The starting design is a nanobody (VHH) of 119 residues that lies against the helices of a DUF3240 domain-containing protein from Pseudomonadota and reaches the neighboring strands and loops with its CDR3.

Target: MDKSTFDKCSFSLVCATDIEEKLLDTLLLNFGDEVFFSLPTFSHGTAGGLLNPLEQVLGRSRSVYVQILLTKAESESLQQLLHADFAGTGIRYWVSPISLEGELA

Starting nanobody: EVQLVESGGGVVQPGGSLRLSCAASGFTVSTSAMYWYRQAAGIERELIASILIAGNLHYVDSVKGRFTISRDNSENTMYLQMNSLRAEDTGLYYCATNGLRGGASFTVWGQGTLVTVSS

This is the structural model for those sequences.
Amino acid sequence: MDKSTFDKCSFSLVCATDIEEKLLDTLLLNFGDEVFFSLPTFSHGTAGGLLNPLEQVLGRSRSVYVQILLTKAESESLQQLLHADFAGTGIRYWVSPISLEGELA
Amino acid sequence: EVQLVESGGGVVQPGGSLRLSCAASGFTVSTSAMYWYRQAAGIERELIASILIAGNLHYVDSVKGRFTISRDNSENTMYLQMNSLRAEDTGLYYCATNGLRGGASFTVWGQGTLVTVSS
């Protein structure tokens, strides 16, 4: 019986630095009731979009990793938003179930 | 407490129109993300339309151009205007939003309203 079943998930995104501000602003405006994090990082492999010449030699690109904890409805809505408004940007994302969320207020 | 009540479902012929209502209490629709889902027999619920906190609207391809989501702040109600209805639109329609319990968010669902499109 899971009528009040916990439905949160971890929504992870990796984006290029040149779209970081647009992505973070969009998350704040549309999902600002939820906590999210951004971390500078490097992407390796075929992810991509546009690599400058140095990045092509190194086989990595500067990226931003973003994680946001979302309800099921928020996660599905963010997927639709990304496909509608961020097509062609090379954003990669994945969604992981989580078993628990809490806050020590 | 957050509650949602759908209404406006019914039987309609293909090509017809229906307007669904989602009356909200315990929160303000104008500043909250809200969603429409539908569930056909034997299929999991699918998100078909959303209106986000900033007012951005999103639709799945199968309903884009035919369905319109809107809010009326004076009635604290979200609507789904469904035009050019097709047999594959038959199903139970739910509205949803986020509620809070113990500082954590969770999806709040209405009980659903049935839409049947048949000739």
């Amino acid at each position: 019986m899971d009528k009040s079943t916990f439905d949160k998930c971890s929504f992870s995104l990796v984006c290029a630095t040149d779209i970081e501000e647009k992505l973070l602003d969009t998350l704040l405006l549309n999902f600002g009731d939820e906590v999210f994090f951004s971390l500078p990082t490097f992407s390796h492999g075929t992810a991509g979009g546009l690599l400058n010449p140095l990045e092509q030699v190194l086989g990595r690109s500067r990226s931003v990793y973003v994680q946001i904890l979302l309800t099921k409805a928020e996660s599905e809505s963010l997927q639709q938003l990304l496909h509608a408004d961020f097509a062609g940007t090379g954003i990669r994302y994945w969604v992981s179930p989580i078993s628990l969320e809490g806050e020590l207020a | 407490e957050v509650q949602l009540v759908e209404s406006g479902g019914g039987v309609v012929q293909p090509g017809g129109s229906l307007r669904l209502s989602c009356a909200a209490s315990g929160f303000t629709v104008s500043t909250s993300a809200m969603y429409w889902y539908r569930q056909a027999a034997g299929i999991e619920r699918e998100l078909i339309a959303s209106i986000l906190i900033a007012g951005n609207l999103h639709y799945v391809d199968s309903v884009k151009g035919r369905f319109t989501i809107s809010r009326d702040n004076s009635e604290n109600t979200m609507y789904l205007q469904m035009n050019s209805l097709r047999a594959e639109d038959t199903g139970l329609y739910y509205c949803a939003t986020n509620g809070l319990r113990g500082g954590a968010s969770f999806t709040v669902w209405g009980q659903g309203t049935l839409v049947t499109v048949s000739s």

Residues are numbered sequentially along each chain, not by an antibody scheme. The binder's Tyr35, in CDR1, joins framework residues Tyr37 and Leu47 on the target helix bearing Ala73, Glu76, Ser77 and Gln80. CDR2 covers target Leu29, Asn30 and Leu81, while CDR3 forms hydrogen bonds with target Asp7, Lys8, Glu34, Thr71 and Glu74. All structures and binding changes come from a model that predicts the complex and scores its interface, not from laboratory measurement.

The first step is N56T, in CDR2, and predicted binding is improved. Asparagine and threonine both form a hydrogen bond with target Asn30, so the smaller, branched side chain preserves the polar link. Elsewhere, binder Ile53 gains contact with target Phe31, and binder Ala104 with target Glu101. The benefit may therefore lie in how the loops settle. The variant becomes the running best.

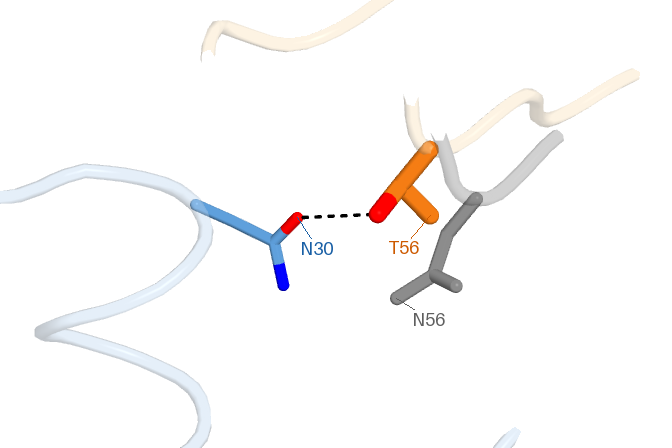
N56T beside target Asn30, with the old side chain in gray, the new one in orange and the target residue in blue. Here and below, any dashes link polar atoms that lie close in one sampled model; only those that persist from model to model count as bonds in the text.

With H58V, also in CDR2, computed binding goes up. Histidine only grazes target Gln80, Leu81 and Ala84, whereas valine rests against Gln80 and Leu81. Binder Ser50 gains a hydrogen bond to target Ser77 and binder Val60 meets Gln80, although the binder's Tyr35, Leu47 and Ile53 give up some packing. A compact nonpolar group probably fits this stretch of helix better than a polar ring. The edit is carried forward with N56T.

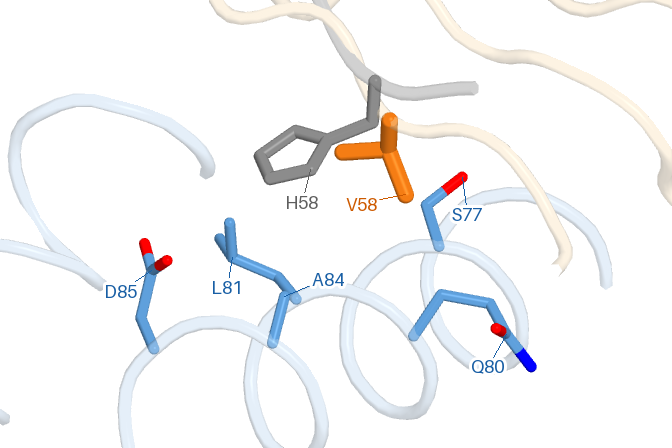
H58V and target Ser77, Gln80, Leu81 and Ala84.

The next step, L52S in CDR2, is far inferior by the score. Leu52 lies against target Asn30 and Phe31, and with serine the model finds no reliable placement for the binder. There are thus no new contacts to interpret, but a short hydroxyl side chain is unlikely to replace the nonpolar surface that leucine offers a phenyl ring. Leucine stays.

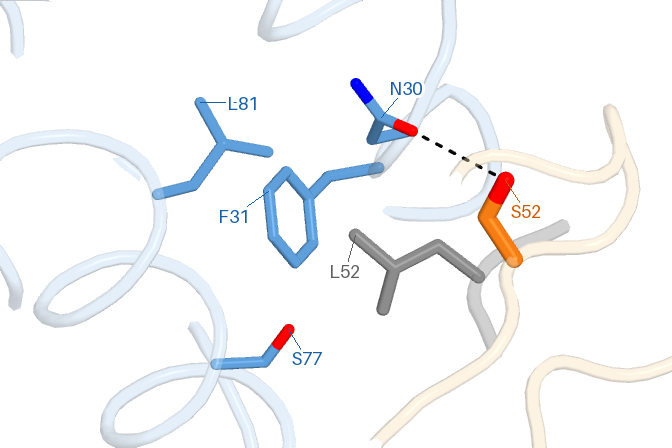
L52S with target Asn30, Phe31, Ser77 and Leu81.

For T107A, in CDR3, the predicted effect is strongly negative. Thr107 forms hydrogen bonds with target Asp7 and Thr71, and a backbone hydrogen bond reinforces the link to Asp7. Alanine, which has no hydroxyl, merely brushes target Ser4 and Asp7. Binder Phe106 picks up target Thr5, but the binder's Tyr37, Leu47 and Asn98 lose packing along the helix, suggesting that threonine helps position more than its own loop. The edit is dropped.

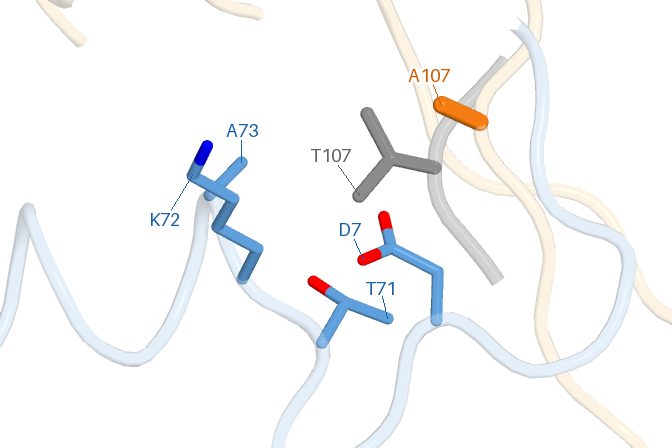
T107A near target Asp7, Thr71 and Ala73.

Y35I/V108D alters CDR1 and CDR3 together, and predicted affinity decreases sharply. In the running best, Tyr35 covers target Ala73, while Val108 makes only glancing contact with target Lys3. The variant cannot be placed with confidence. Loss of the aromatic ring is a plausible cause, though this step cannot separate it from the added charge. Neither edit is kept.

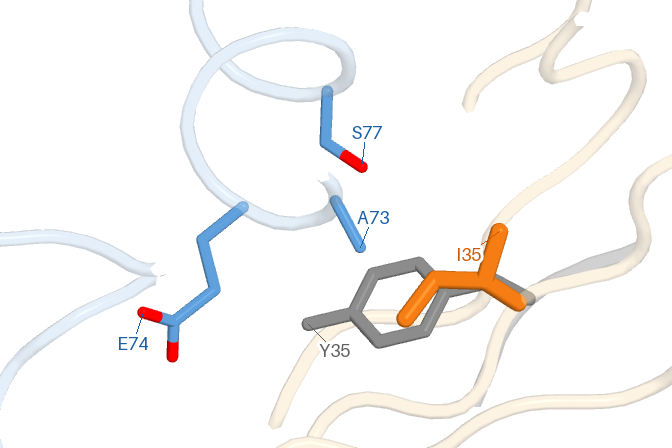
Y35I facing target Ala73, Glu74 and Ser77.

When Y35Q is made alone, computed binding again goes down steeply. The contact between Tyr35 and target Ala73 gives way to an uncertain model of the complex. Alanine's small methyl group leaves room on a helix for a broad ring to lie close, and glutamine, flexible and polar, presumably covers such a patch poorly. The running best retains its tyrosine.

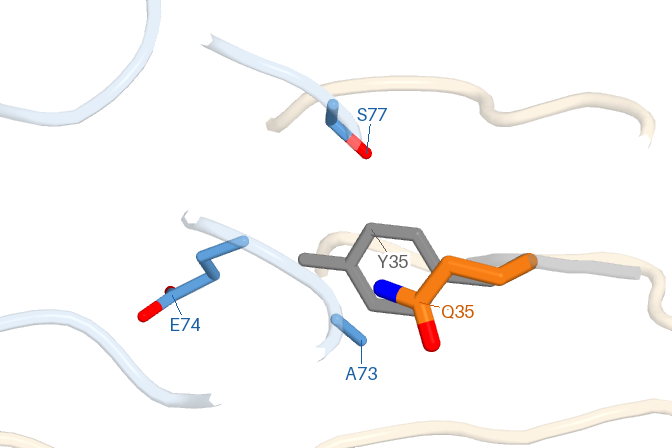
Y35Q alongside target Ala73, Glu74 and Ser77.

T107V follows, and predicted binding is reduced. Valine has nearly the shape of threonine, with a methyl in place of the hydroxyl. The hydrogen bonds to target Asp7 and Thr71 disappear, leaving faint contact with those residues and Ala73, and the binder's Leu47, Ala104 and Phe106 lose packing. The penalty is milder than with alanine, which suggests that the branched shape has some value and the hydroxyl adds to it. Thr107 remains.

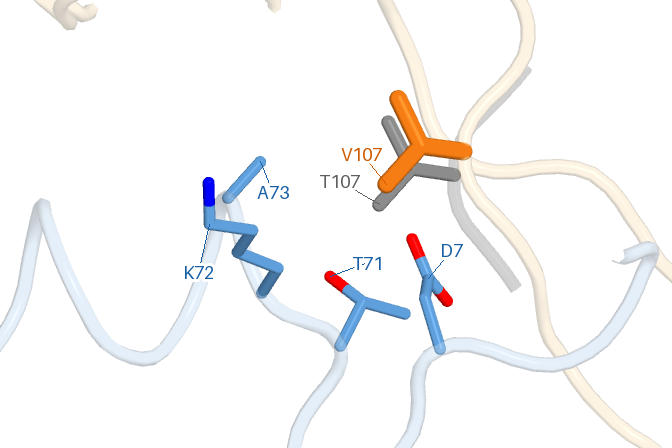
T107V with target Asp7, Thr71, Lys72 and Ala73.

The CDR3 pair N98D/F106Y is inferior by the score. Asn98 forms hydrogen bonds with target Thr71 and Glu74. Aspartate keeps the bond to Thr71 and lies against both residues, but it lacks the amide donor and brings a negative charge close to that of Glu74. Tyr106 trades phenylalanine's packing against target Ser4 for marginal contact with Thr5, Asp7 and Thr71, and binder Thr107 loses its backbone bond with Asp7. Repulsion is a reasonable explanation, but either edit could contribute, and both are set aside.

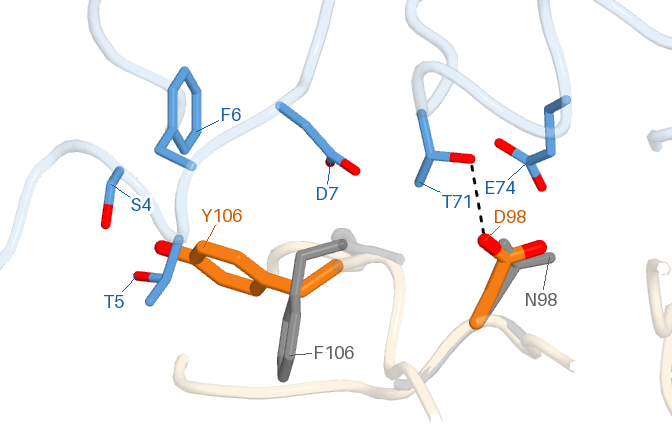
N98D/F106Y among target Ser4, Thr5, Asp7, Thr71 and Glu74.

With L100R/A104L, also in CDR3, predicted affinity increases. Leu100 has no consistent partner, whereas arginine forms salt bridges with target Asp33 and Glu34, lies against Asp33 and donates a hydrogen bond to its backbone. Leu104 extends alanine's contact with target Glu101 to Gly102 and Glu103.

The surrounding contacts adjust as well. Binder Gly103 gains a backbone hydrogen bond with target Glu103, and binder Thr107 pairs backbone to backbone with target Thr5 while giving up its bond to Thr71 and its backbone bond with Asp7. Complementary charge and broader packing may both help, in unknown proportions. Both edits join the running best.

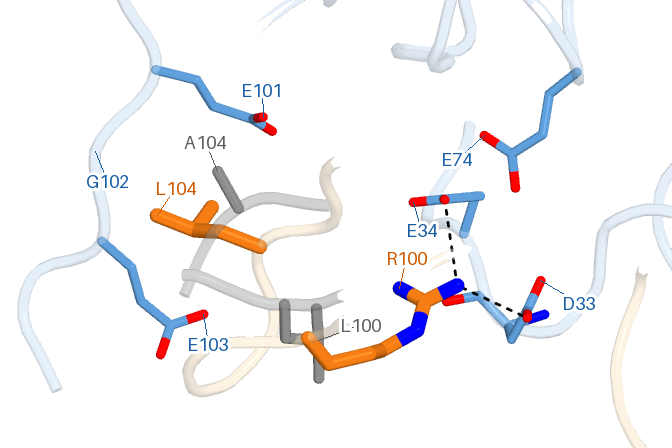
L100R/A104L with target Asp33, Glu34, Glu101, Gly102 and Glu103.

On this background, Y35G has a large negative predicted effect. Glycine removes the side chain that covers target Ala73, and no dependable arrangement of the two proteins emerges. It may leave a gap at the interface and loosen the binder's own backbone. The added CDR3 contacts apparently cannot compensate, and the edit is discarded.

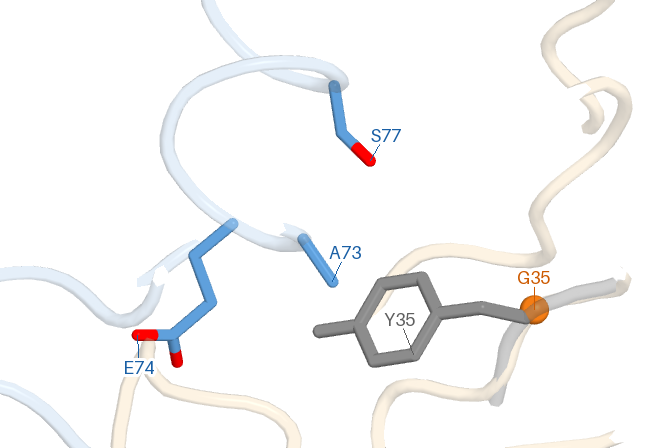
Y35G laid onto the earlier design's pose, beside target Ala73, Glu74 and Ser77.

S50R/G103V changes CDR2 and CDR3, and predicted binding is greatly reduced. Beforehand, Ser50 forms a hydrogen bond with target Ser77, and binder Gly103 has its backbone bond with target Glu103. Afterward, the binder's position is uncertain. Arginine may crowd the helix, or valine may restrict a loop shape that glycine allows, but the pair does not distinguish these possibilities. Both small residues are retained.

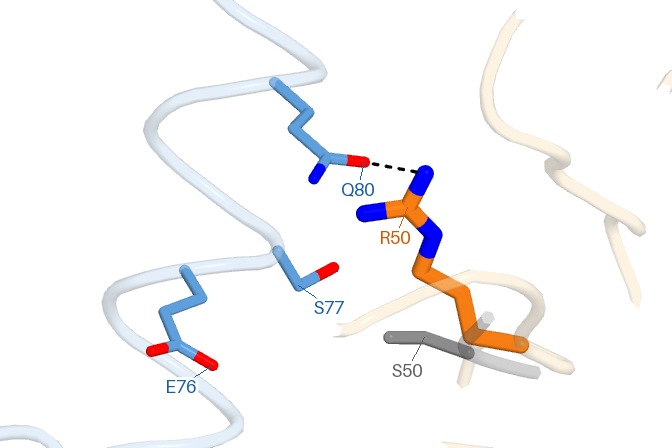
S50R opposite target Glu76, Ser77 and Gln80.

After L52T/R100D, computed binding goes down by a wide margin. The edits replace the leucine lying against target Asn30 and Phe31 and the arginine paired with target Asp33 and Glu34, and the model offers no trustworthy complex. Threonine presents less nonpolar surface, while aspartate would face acids of like charge. Either could be costly, and the running best is unchanged.

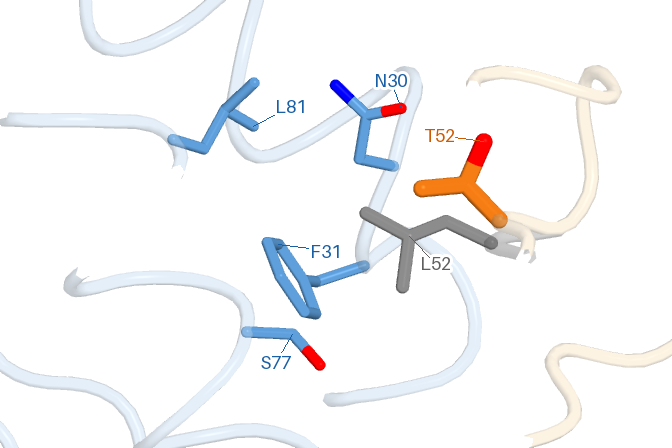
L52T superimposed on the earlier design's pose, with target Asn30, Phe31, Ser77 and Leu81.

The step Y35E/L52I is far inferior by the score. Tyr35 on target Ala73 and Leu52 on target Asn30 and Phe31 are replaced at once, and the new contacts cannot be read reliably. Exchanging the ring for a carboxylate could be enough, given the other variants at position 35. Whether isoleucine alone would be tolerated at 52 remains open. Neither edit is carried forward.

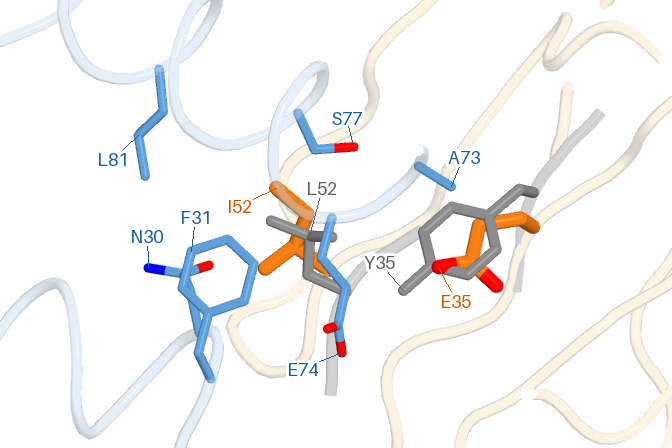
Y35E/L52I with target Asn30, Phe31, Ala73, Glu74 and Ser77.

F106T, in CDR3, leaves predicted binding essentially unchanged. Phenylalanine leans against target Ser4, and threonine forms a hydrogen bond with it instead. Binder Val108 also comes against Ser4, while binder Arg100 loses its packing with target Asp33. Near this small polar residue, one kind of contact seems able to stand in for another. The running best keeps Phe106.

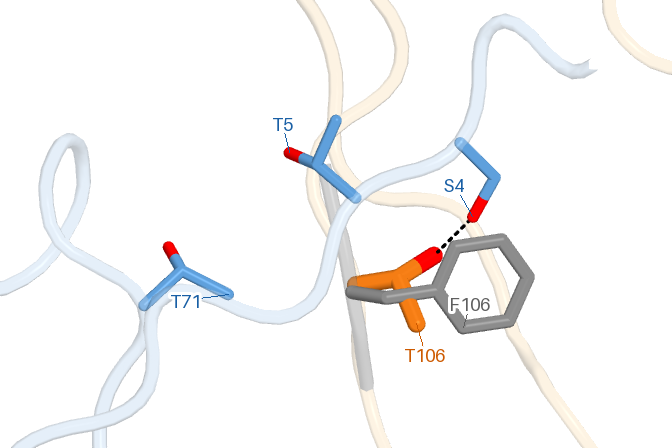
F106T next to target Ser4, Thr5 and Thr71.

For A54T/T107V, the predicted effect is negative. In CDR2, Thr54 preserves alanine's contact with target Leu29 and adds a hydrogen bond to Asn30. Val107 rests against target Thr71 but loses threonine's bond to Asp7 and its backbone pairing with Thr5. The backbone bond between binder Trp109 and target Lys3 also goes. The result agrees with T107V alone on the earlier background, leaving the separate effect of A54T unknown. The pair is not adopted.

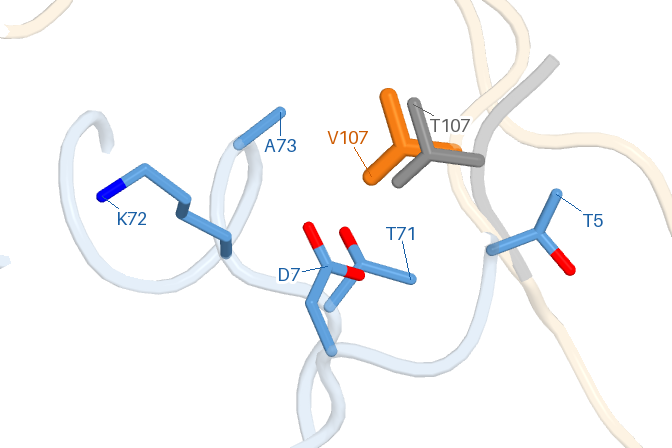
T107V amid target Thr5, Asp7, Thr71 and Ala73.

With I53Q, in CDR2, predicted affinity stays about level. Isoleucine spans target Asn30, Phe31, Gly32 and Asp33, whereas glutamine lies against Asn30 only, and binder Leu52 loses its contact with Phe31. The contacts do not explain why this loss of packing is tolerated. Ile53 is kept.

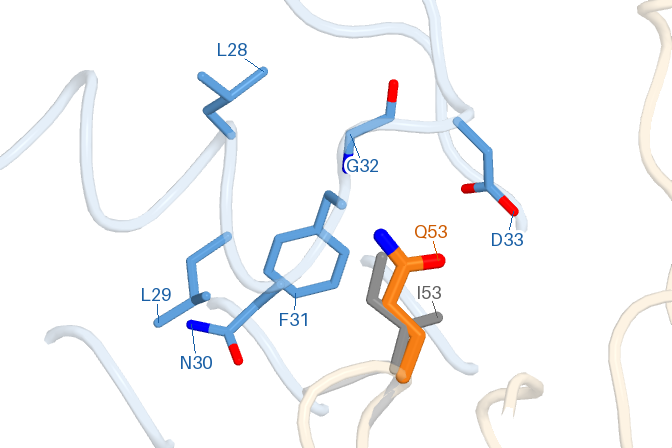
I53Q beside target Asn30, Phe31, Gly32 and Asp33.

The best design overall carries N56T/H58V/L100R/A104L. It is far superior to the start by the score, and its interface is predicted with confidence.

Final nanobody: EVQLVESGGGVVQPGGSLRLSCAASGFTVSTSAMYWYRQAAGIERELIASILIAGTLVYVDSVKGRFTISRDNSENTMYLQMNSLRAEDTGLYYCATNGRRGGLSFTVWGQGTLVTVSS

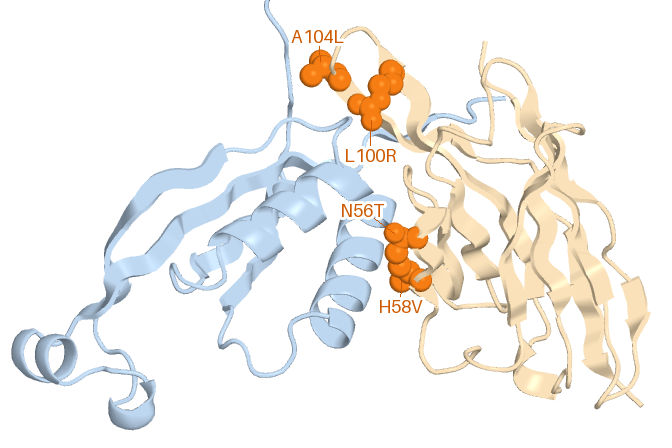
The whole final complex, with the target in pale blue, the binder in pale orange and the side chains that differ from the start as orange spheres.

On this target's helices, the predictions favor close, largely nonpolar packing: the binder's Tyr35 over target Ala73, Leu52 against target Asn30 and Phe31, and a compact Val58 beside target Gln80. Small hydroxyl side chains accompany them, with Thr56 bonding to target Asn30 and Ser50 to target Ser77. Along the strands and acidic loops, the favored binder has a positive Arg100 at target Asp33 and Glu34 and a larger Leu104 across target Glu101 to Glu103, a benefit seen only as a pair. It also keeps hydrogen bond donors facing carboxylates, with Thr107 at target Asp7 and, less certainly, Asn98 at target Glu74.

Binder positions 53 and 106 accept the polar replacements tried with little predicted change. The predictions argue most clearly against removing the ring at 35, shrinking Leu52 to a small polar residue, or taking the hydroxyl from 107. On the weaker evidence of paired edits, they also disfavor added bulk at 50 or 103 and negative charge at 98 or 100, where the binder faces an already acidic surface.